# Shaping a helical minibinder against a DUF7054 domain-containing protein

The surface that the binder covered on its target, a DUF7054 domain-containing protein, was made mostly of loops. One loop presented a phenylalanine with a proline and a leucine close by, while another offered an asparagine, a threonine and a leucine.

Target sequence: MGGTVSTPQTDKFPLDTTESNDSLLRPSKLLLNVSIENTLGAIQVLMLPEDTVGQLVKVALMTYDKEKRRPLLKDTDPNRYQLHYSPFTLESLKVSEKLKNLGSRNFFLCSKPSSI

Starting binder, 81 residues: SRSMRRLARRYERLMERELRRRGLESGELAGKAREIVTRFHEVMEQQRRLLEAAGASEAERRRVFQRKFDEAVAALRALLQ

A model of the two together, with the target as the first chain:
């Protein structure tokens, strides 16, 4: 009885019931909108929930420059800037705070007050 | 332009209405609420000038003003928490 090992032309598409994927379709990244003082519109940046406010400031300034946006910013040093929820909130967000903890996807970037 | 100034004035009137509706024209929070509304008028003027310089479409003008309005209302609401 032939042990012909055949390569059966098997049905190419067995209906396997499980992709072992627990398919929690949670986005791993945040799409954030950052408006910059004295500019139009917002830039969009992708960040990780574990990123900090300080990292967001850096990425926002880099993105604004990379997109060739106008008007040009007077200064691109991240340490000269602070982040708020909006132009109308007085307190800046803490630089070390993680983005996942903020509960917003919209932010406002402005110059720090000048020290005399 | 005339139509952009008209749109901006509409949002400014709506903001003053929000101030009144929330009871923020007087009382202990009125000072902070007036600061927010004054800042809103300043921001509206800044954005109007930028939109004019950019030749922004009517749709873009409405989006920008609506976003600034919503942000200011959220700030007024936060005072009341």
């Amino acid at each position: 009885m032939g042990g012909t090992v055949s390569t059966p032309q098997t049905d190419k598409f067995p209906l396997d019931t499980t992709e072992s994927n627990d398919s929690l379709l949670r986005p791993s990244k945040l799409l954030l909108n950052v408006s910059i003082e004295n500019t139009l519109g917002a830039i969009q940046v992708l960040m990780l929930p574990e990123d900090t406010v300080g990292q967001l400031v850096k990425v926002a300034l880099m993105t604004y420059d990379k997109e060739k946006r106008r008007p040009l910013l007077k200064d691109t040093d991240p340490n000269r800037y602070q982040l708020h929820y909006s132009p109308f909130t007085l307190e800046s967000l803490k630089v070390s705070e993680k983005l996942k903890n903020l509960g917003s996807r919209n932010f406002f970037l402005c110059s720090k007050p000048s020290s005399i | 332009s005339r139509s952009m100034r008209r749109l901006a004035r509409r949002y400014e009137r709506l903001m003053e209405r929000e101030l009144r509706r929330r009871g923020l024209e007087s009382g202990e929070l009125a000072g902070k609420a007036r600061e927010i509304v004054t800042r809103f008028h300043e921001v509206m003027e800044q954005q109007r000038r930028l939109l004019e310089a950019a030749g922004a479409s009517e749709a873009e003008r409405r989006r920008v003003f609506q976003r600034k309005f919503d942000e200011a209302v959220a700030a007024l609401r936060a005072l009341l928490q």

In the starting complex, the binder's Arg39, Phe40 and Val43 on helix 2 and Glu71, Ala72 and Ala75 on helix 3 surrounded target Phe88. Further along helix 2, Gln47, Leu50 and Leu51 met the target loop running from Asn38 to Leu40.

All structures and outcomes here were computed by prediction, and none was measured in an experiment. Each step edited the parent sequence, meaning the best binder up to that point, and was judged against it.

## Step 1. Positions 40, 47 and 72

With valine in place of both Phe40 and Gln47, and phenylalanine in place of Ala72, the modelled interaction became much weaker. Phe40 and Ala72 had flanked target Phe88, and Gln47 had hydrogen-bonded to the backbone of target Thr39, which a valine side chain cannot do. The variant could not be placed reliably, and no single edit could be blamed.

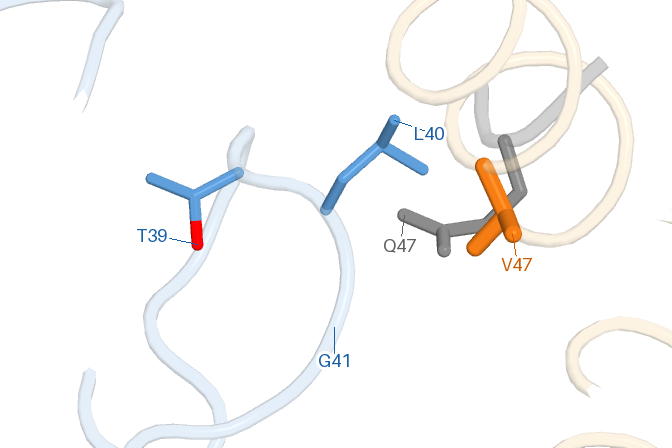
Valine in place of Gln47, overlaid on the parent's pose near target Thr39, Leu40 and Gly41, with the old side chain gray, the new one orange and the target's residues blue. Dashes in these pictures mark polar contacts in a single prediction; a bond that most other predictions lack is treated as absent in the text.

## Step 2. Position 54

Tyrosine in place of Ala54 left the modelled interaction essentially unchanged. This helix 2 alanine had only grazed target Leu40, whereas the larger ring reached target Arg70 and Pro71. The added contact brought no evident benefit, so the edit was not kept.

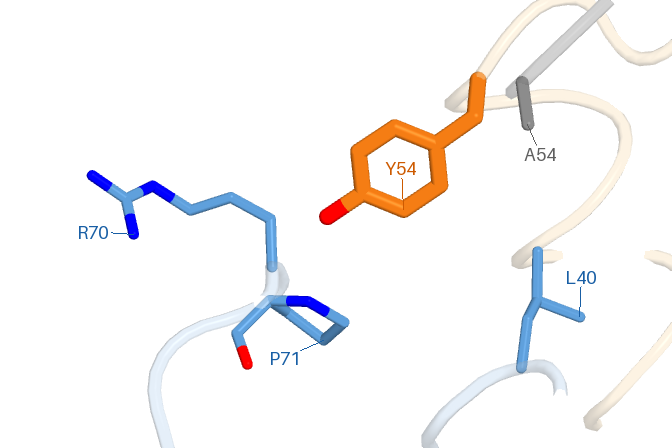
Tyrosine in place of Ala54, with target Leu40, Arg70 and Pro71.

## Step 3. Positions 35, 36 and 39

Serine in place of Glu35, tryptophan in place of Ile36 and valine in place of Arg39 greatly weakened the modelled interaction. On helix 2, Glu35 had brushed target Leu90, Ile36 had brushed target Phe88, and Arg39 had lain against that ring. Valine may have been too short to cover it, but the variant gave no dependable structure to check.

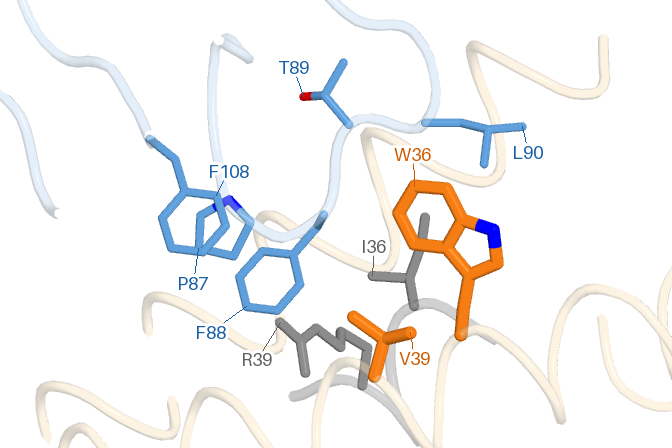
Valine in place of Arg39 and tryptophan in place of Ile36, with target Pro87, Phe88, Thr89, Leu90 and Phe108.

## Step 4. Positions 6, 30 and 68

Alanine in place of Arg6, glycine in place of Ala30 and histidine in place of Lys68 made the modelled interaction stronger, and all three entered the parent sequence. Positions 6 and 30 had no consistent target contact before or after. On helix 3, Lys68 had skimmed target Ser35, Pro87 and Phe88, whereas histidine settled against Phe88. Packing between rings was a plausible cause, although this step did not isolate it.

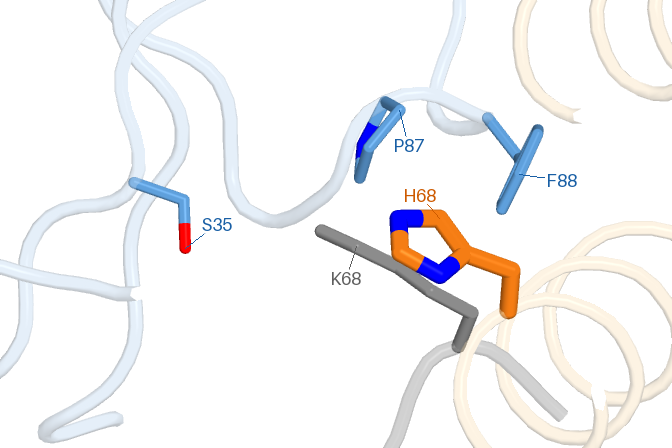
Histidine in place of Lys68, with target Ser35, Pro87 and Phe88.

## Step 5. Positions 43 and 46

Lysine in place of Val43 and leucine in place of Gln46 gave a far weaker modelled interaction. Val43 had rested on target Phe88, and Gln46 had lain against target Asn38 and hydrogen-bonded to it. The variant's placement was uncertain, but a charge beside the ring and the loss of a hydrogen-bonding amide could each have been costly.

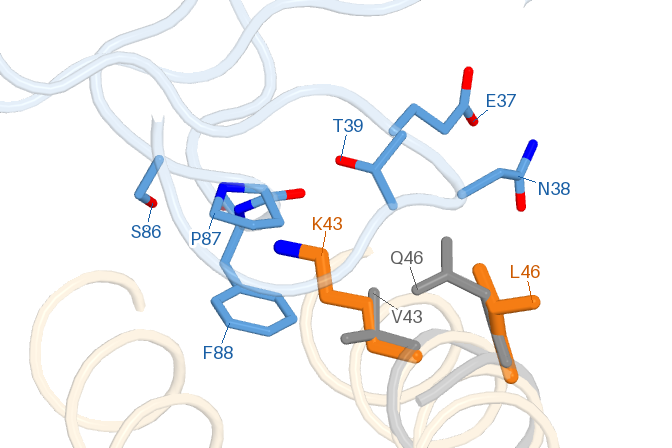
Leucine in place of Gln46 and lysine in place of Val43, overlaid on the parent's pose near target Glu37 to Thr39 and Ser86 to Phe88.

## Step 6. Positions 47 and 68

With serine in place of Gln47 and isoleucine in place of His68, the modelled interaction weakened sharply. Isoleucine maintained the contact with target Phe88. Serine, however, lost the hydrogen bond to the backbone of target Thr39 and only grazed target Leu40, while binder Gln46 stopped packing against target Asn38. This suggested, without proving, that serine was too short.

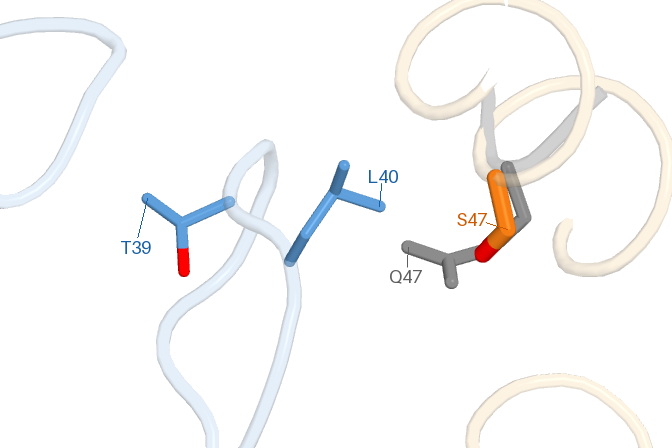
Serine in place of Gln47, with target Thr39 and Leu40.

## Step 7. Positions 50 and 72

Tryptophan in place of Leu50, together with proline in place of Ala72, made the modelled interaction much weaker. Leu50 had fitted among target Asn38, Thr39, Leu40 and Pro71, and Ala72 had adjoined target Phe88. No trustworthy arrangement emerged. Tryptophan may have crowded its site, and proline, which lacks a backbone amide hydrogen, may have disrupted helix 3.

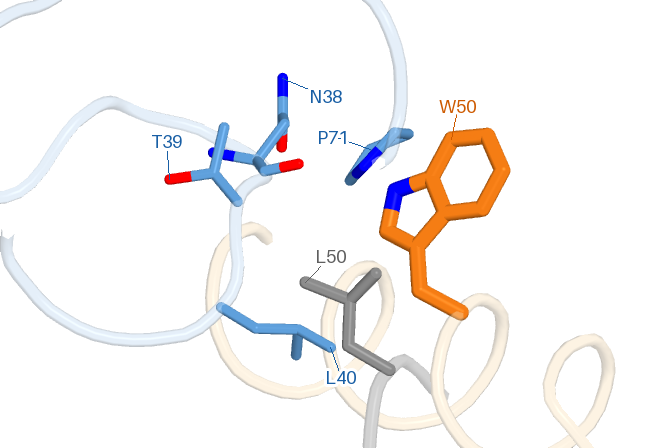
Tryptophan in place of Leu50, with target Asn38, Thr39, Leu40 and Pro71.

## Step 8. Position 51

Isoleucine in place of Leu51 left the modelled interaction far weaker. Both side chains lay against target Leu40, so the contacts did not explain the loss. Isoleucine branches closer to the backbone, and that difference in shape may have mattered on helix 2.

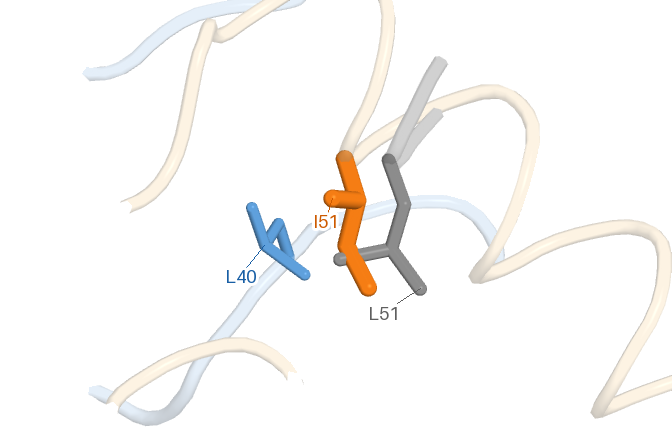
Isoleucine in place of Leu51, with target Leu40.

## Step 9. Position 35

Isoleucine in place of Glu35 strengthened the modelled interaction and was carried forward. Glutamate had packed against target Leu90, whereas isoleucine scarcely reached it, so closer contact was not the explanation. Removing a charge from beside a nonpolar side chain may have helped.

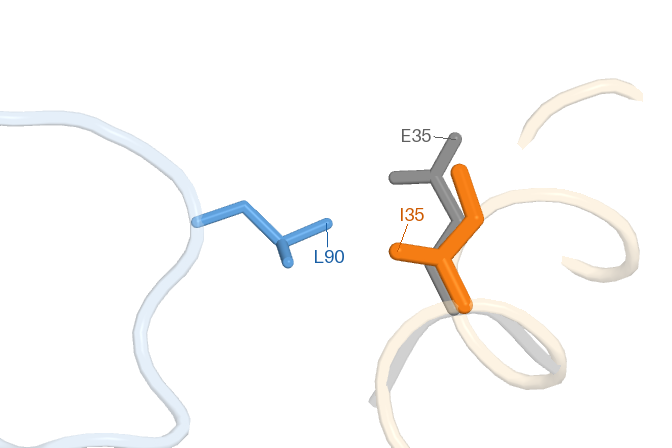
Isoleucine in place of Glu35, with target Leu90.

## Step 10. Positions 35 and 50

Valine in place of Ile35 and phenylalanine in place of Leu50 produced a much weaker modelled interaction. Ile35 had been marginal to target Leu90, while Leu50 had nestled between the target's Asn38 loop and Pro71. The variant had no reliable placement. As in step 7, an aromatic ring may have been too bulky at position 50, though again a second edit came with it.

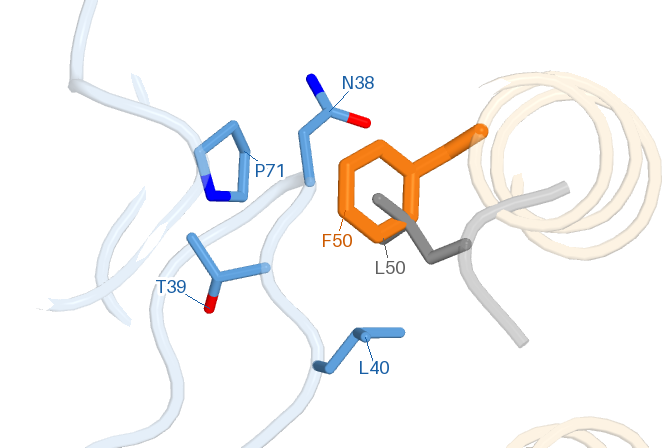
Phenylalanine in place of Leu50, with target Asn38, Thr39, Leu40 and Pro71.

## Step 11. Position 75

With leucine in place of Ala75, the modelled interaction grew much weaker. Leucine retained the contact with target Phe88 and also reached target Thr89, but binder Lys32 and Ile36 lost their packing against target Leu90. Extra bulk on helix 3 apparently shifted the fit at the expense of helix 2.

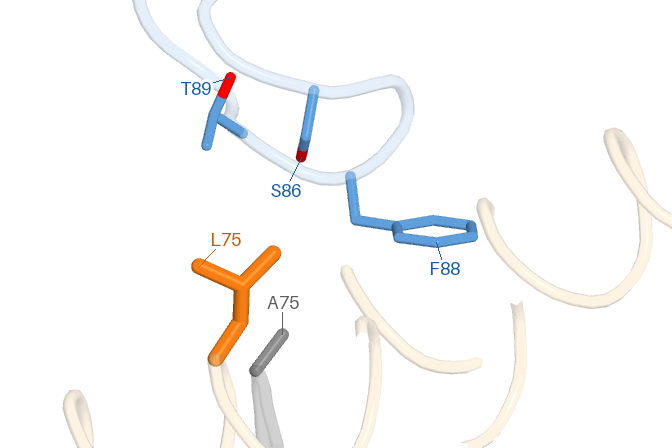
Leucine in place of Ala75, with the parent overlaid on the new pose near target Ser86, Phe88 and Thr89.

## Step 12. Positions 32 and 68

Tryptophan in place of Lys32 and leucine in place of His68 weakened the modelled interaction. Position 32 still met target Leu90, and position 68 still met target Phe88. The contacts therefore revealed neither the cause nor which edit was responsible.

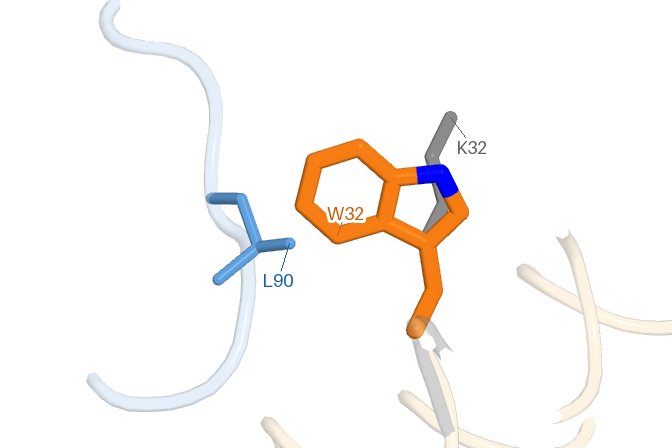
Tryptophan in place of Lys32, with the parent overlaid on the new pose near target Leu90.

## Step 13. Positions 35, 51 and 72

This step put valine in place of Ile35, phenylalanine in place of Leu51 and leucine in place of Ala72, and the modelled interaction became far weaker. The light touch on target Leu90 persisted, as did the packing against target Leu40 and Phe88. The larger side chains may have fitted less well, but the contacts alone offered no explanation.

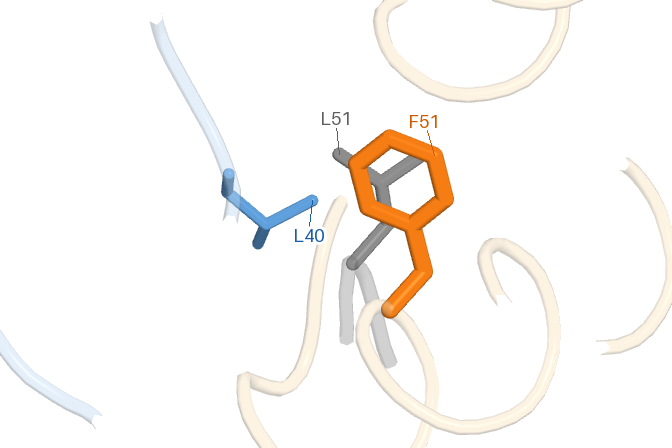
Phenylalanine in place of Leu51, with target Leu40.

## Step 14. Position 68

Arginine in place of His68 made the modelled interaction weaker. Histidine had sat against target Phe88, whereas arginine only skimmed target Ser35, Gly41, Pro87 and Phe88. Binder Lys32 and Ile36 also ceased packing against target Leu90. Arginine thus resembled the original lysine, suggesting that a compact ring suited this site better than a long, flexible cation.

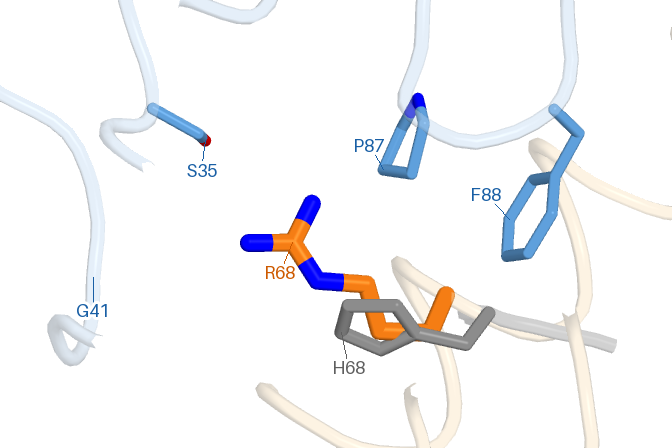
Arginine in place of His68, with target Ser35, Gly41, Pro87 and Phe88.

## Step 15. Position 36

Tryptophan in place of Ile36 greatly weakened the modelled interaction. The position exchanged packing against target Leu90 for a hydrogen bond to the backbone of target Phe88. Binder Ile35 and Val43 gained contact with target Leu90 and Pro87, respectively, but binder Lys32 came off Leu90 and Arg39 came off Phe88. The gains seemingly failed to repay the lost packing.

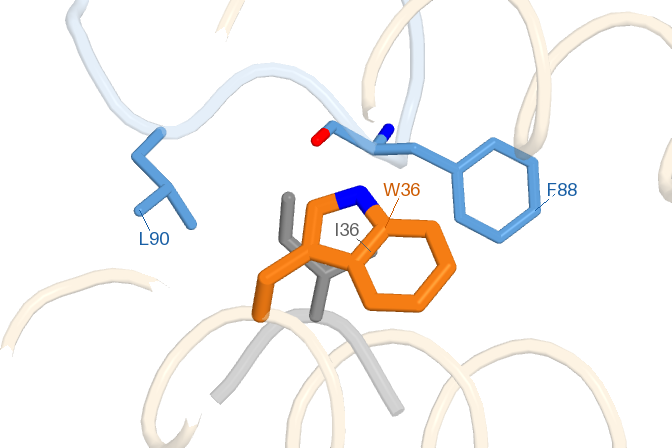
Tryptophan in place of Ile36, with target Phe88 and Leu90.

## Step 16. Positions 11 and 71

With phenylalanine in place of Tyr11 and leucine in place of Glu71, the modelled interaction got stronger, and both edits joined the parent sequence. Position 11, on helix 1, had no lasting target contact in either form. Leucine lay against target Phe88 as glutamate had, while binder Val43 gained contact with target Pro87 and Ala75 with target Thr89. A nonpolar neighbour probably suited the ring better than a carboxylate, though Phe11 could have contributed indirectly.

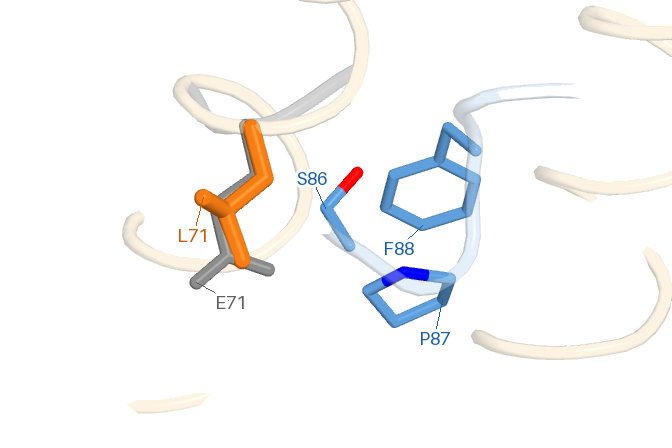
Leucine in place of Glu71, with target Ser86, Pro87 and Phe88.

## Step 17. Positions 40 and 43

Alanine in place of Phe40 and serine in place of Val43 left a much weaker modelled interaction. Both original residues had touched target Phe88, and Val43 had also met target Pro87. The variant could not be positioned with confidence, plausibly because the edits stripped nonpolar lining from the pocket around the ring.

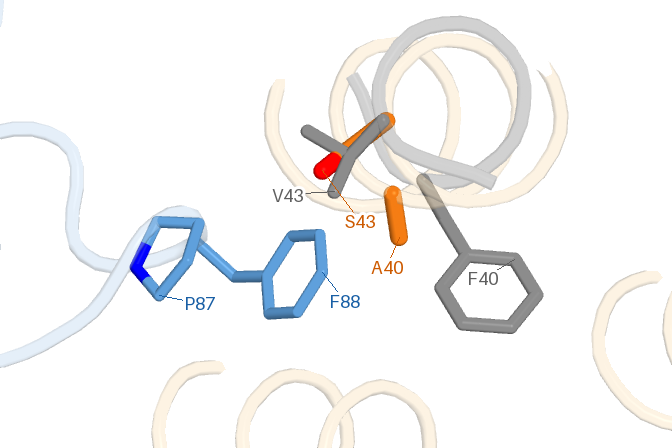
Serine in place of Val43 and alanine in place of Phe40, overlaid on the parent's pose near target Pro87 and Phe88.

## Step 18. Positions 68 and 71

Glutamate in place of His68 and aspartate in place of Leu71 weakened the modelled interaction severely. Aspartate still met target Phe88, but glutamate merely brushed it and Pro87. Binder Val43 and Ala75 lost the contacts gained in step 16. Carboxylates are costly to remove from water, which probably made them poor neighbours for the ring.

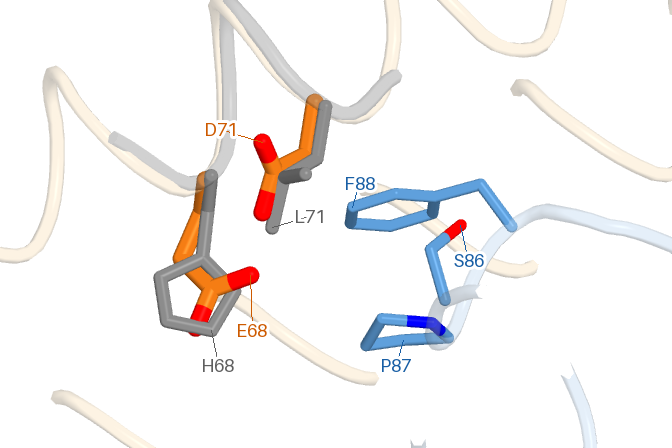
Aspartate in place of Leu71 and glutamate in place of His68, with target Ser86, Pro87 and Phe88.

## The resulting design

The best design was the parent sequence established in step 16, carrying Ala6, Phe11, Gly30, Ile35, His68 and Leu71. Its modelled interaction was far stronger than that of the starting binder, and its interface was predicted with confidence.

Final sequence: SRSMRALARRFERLMERELRRRGLESGELGGKARIIVTRFHEVMEQQRRLLEAAGASEAERRRVFQRHFDLAVAALRALLQ

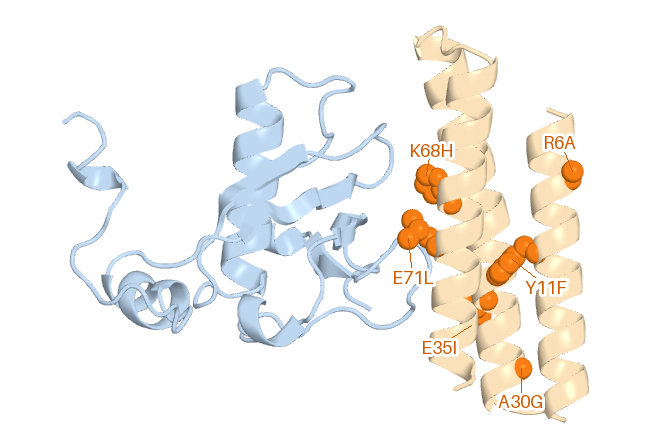
The whole final complex, with the target pale blue, the binder pale orange and the side chains that differ from the start as orange spheres.

## What the target wanted from a binder

The predictions favoured a largely nonpolar pocket around target Phe88. Binder Phe40, Val43 and Leu71 lined it, His68 added a compact ring, and Ala72 and Ala75 stayed small. Binder Arg39 covered the same phenylalanine while forming a salt bridge with target Glu37 and a hydrogen bond to the backbone of target Pro87. Nearby, binder Lys32 and Ile36 lay against target Leu90, and isoleucine was preferred to glutamate at position 35.

At the other loop, the favoured design kept glutamines at positions 46 and 47, hydrogen-bonded to target Asn38 and the backbone of target Thr39. It also kept leucines at positions 50 and 51 against target Leu40.

Single edits argued against leucine at binder position 75, tryptophan at 36, isoleucine at 51 and arginine at 68. Combined edits argued, less conclusively, against new charges or smaller side chains in the pocket, aromatic rings at 50 and 51, bulk or proline at 72, and replacing either glutamine. Overall, the predictions favoured preserving the fit at both loops over adding contacts with larger side chains.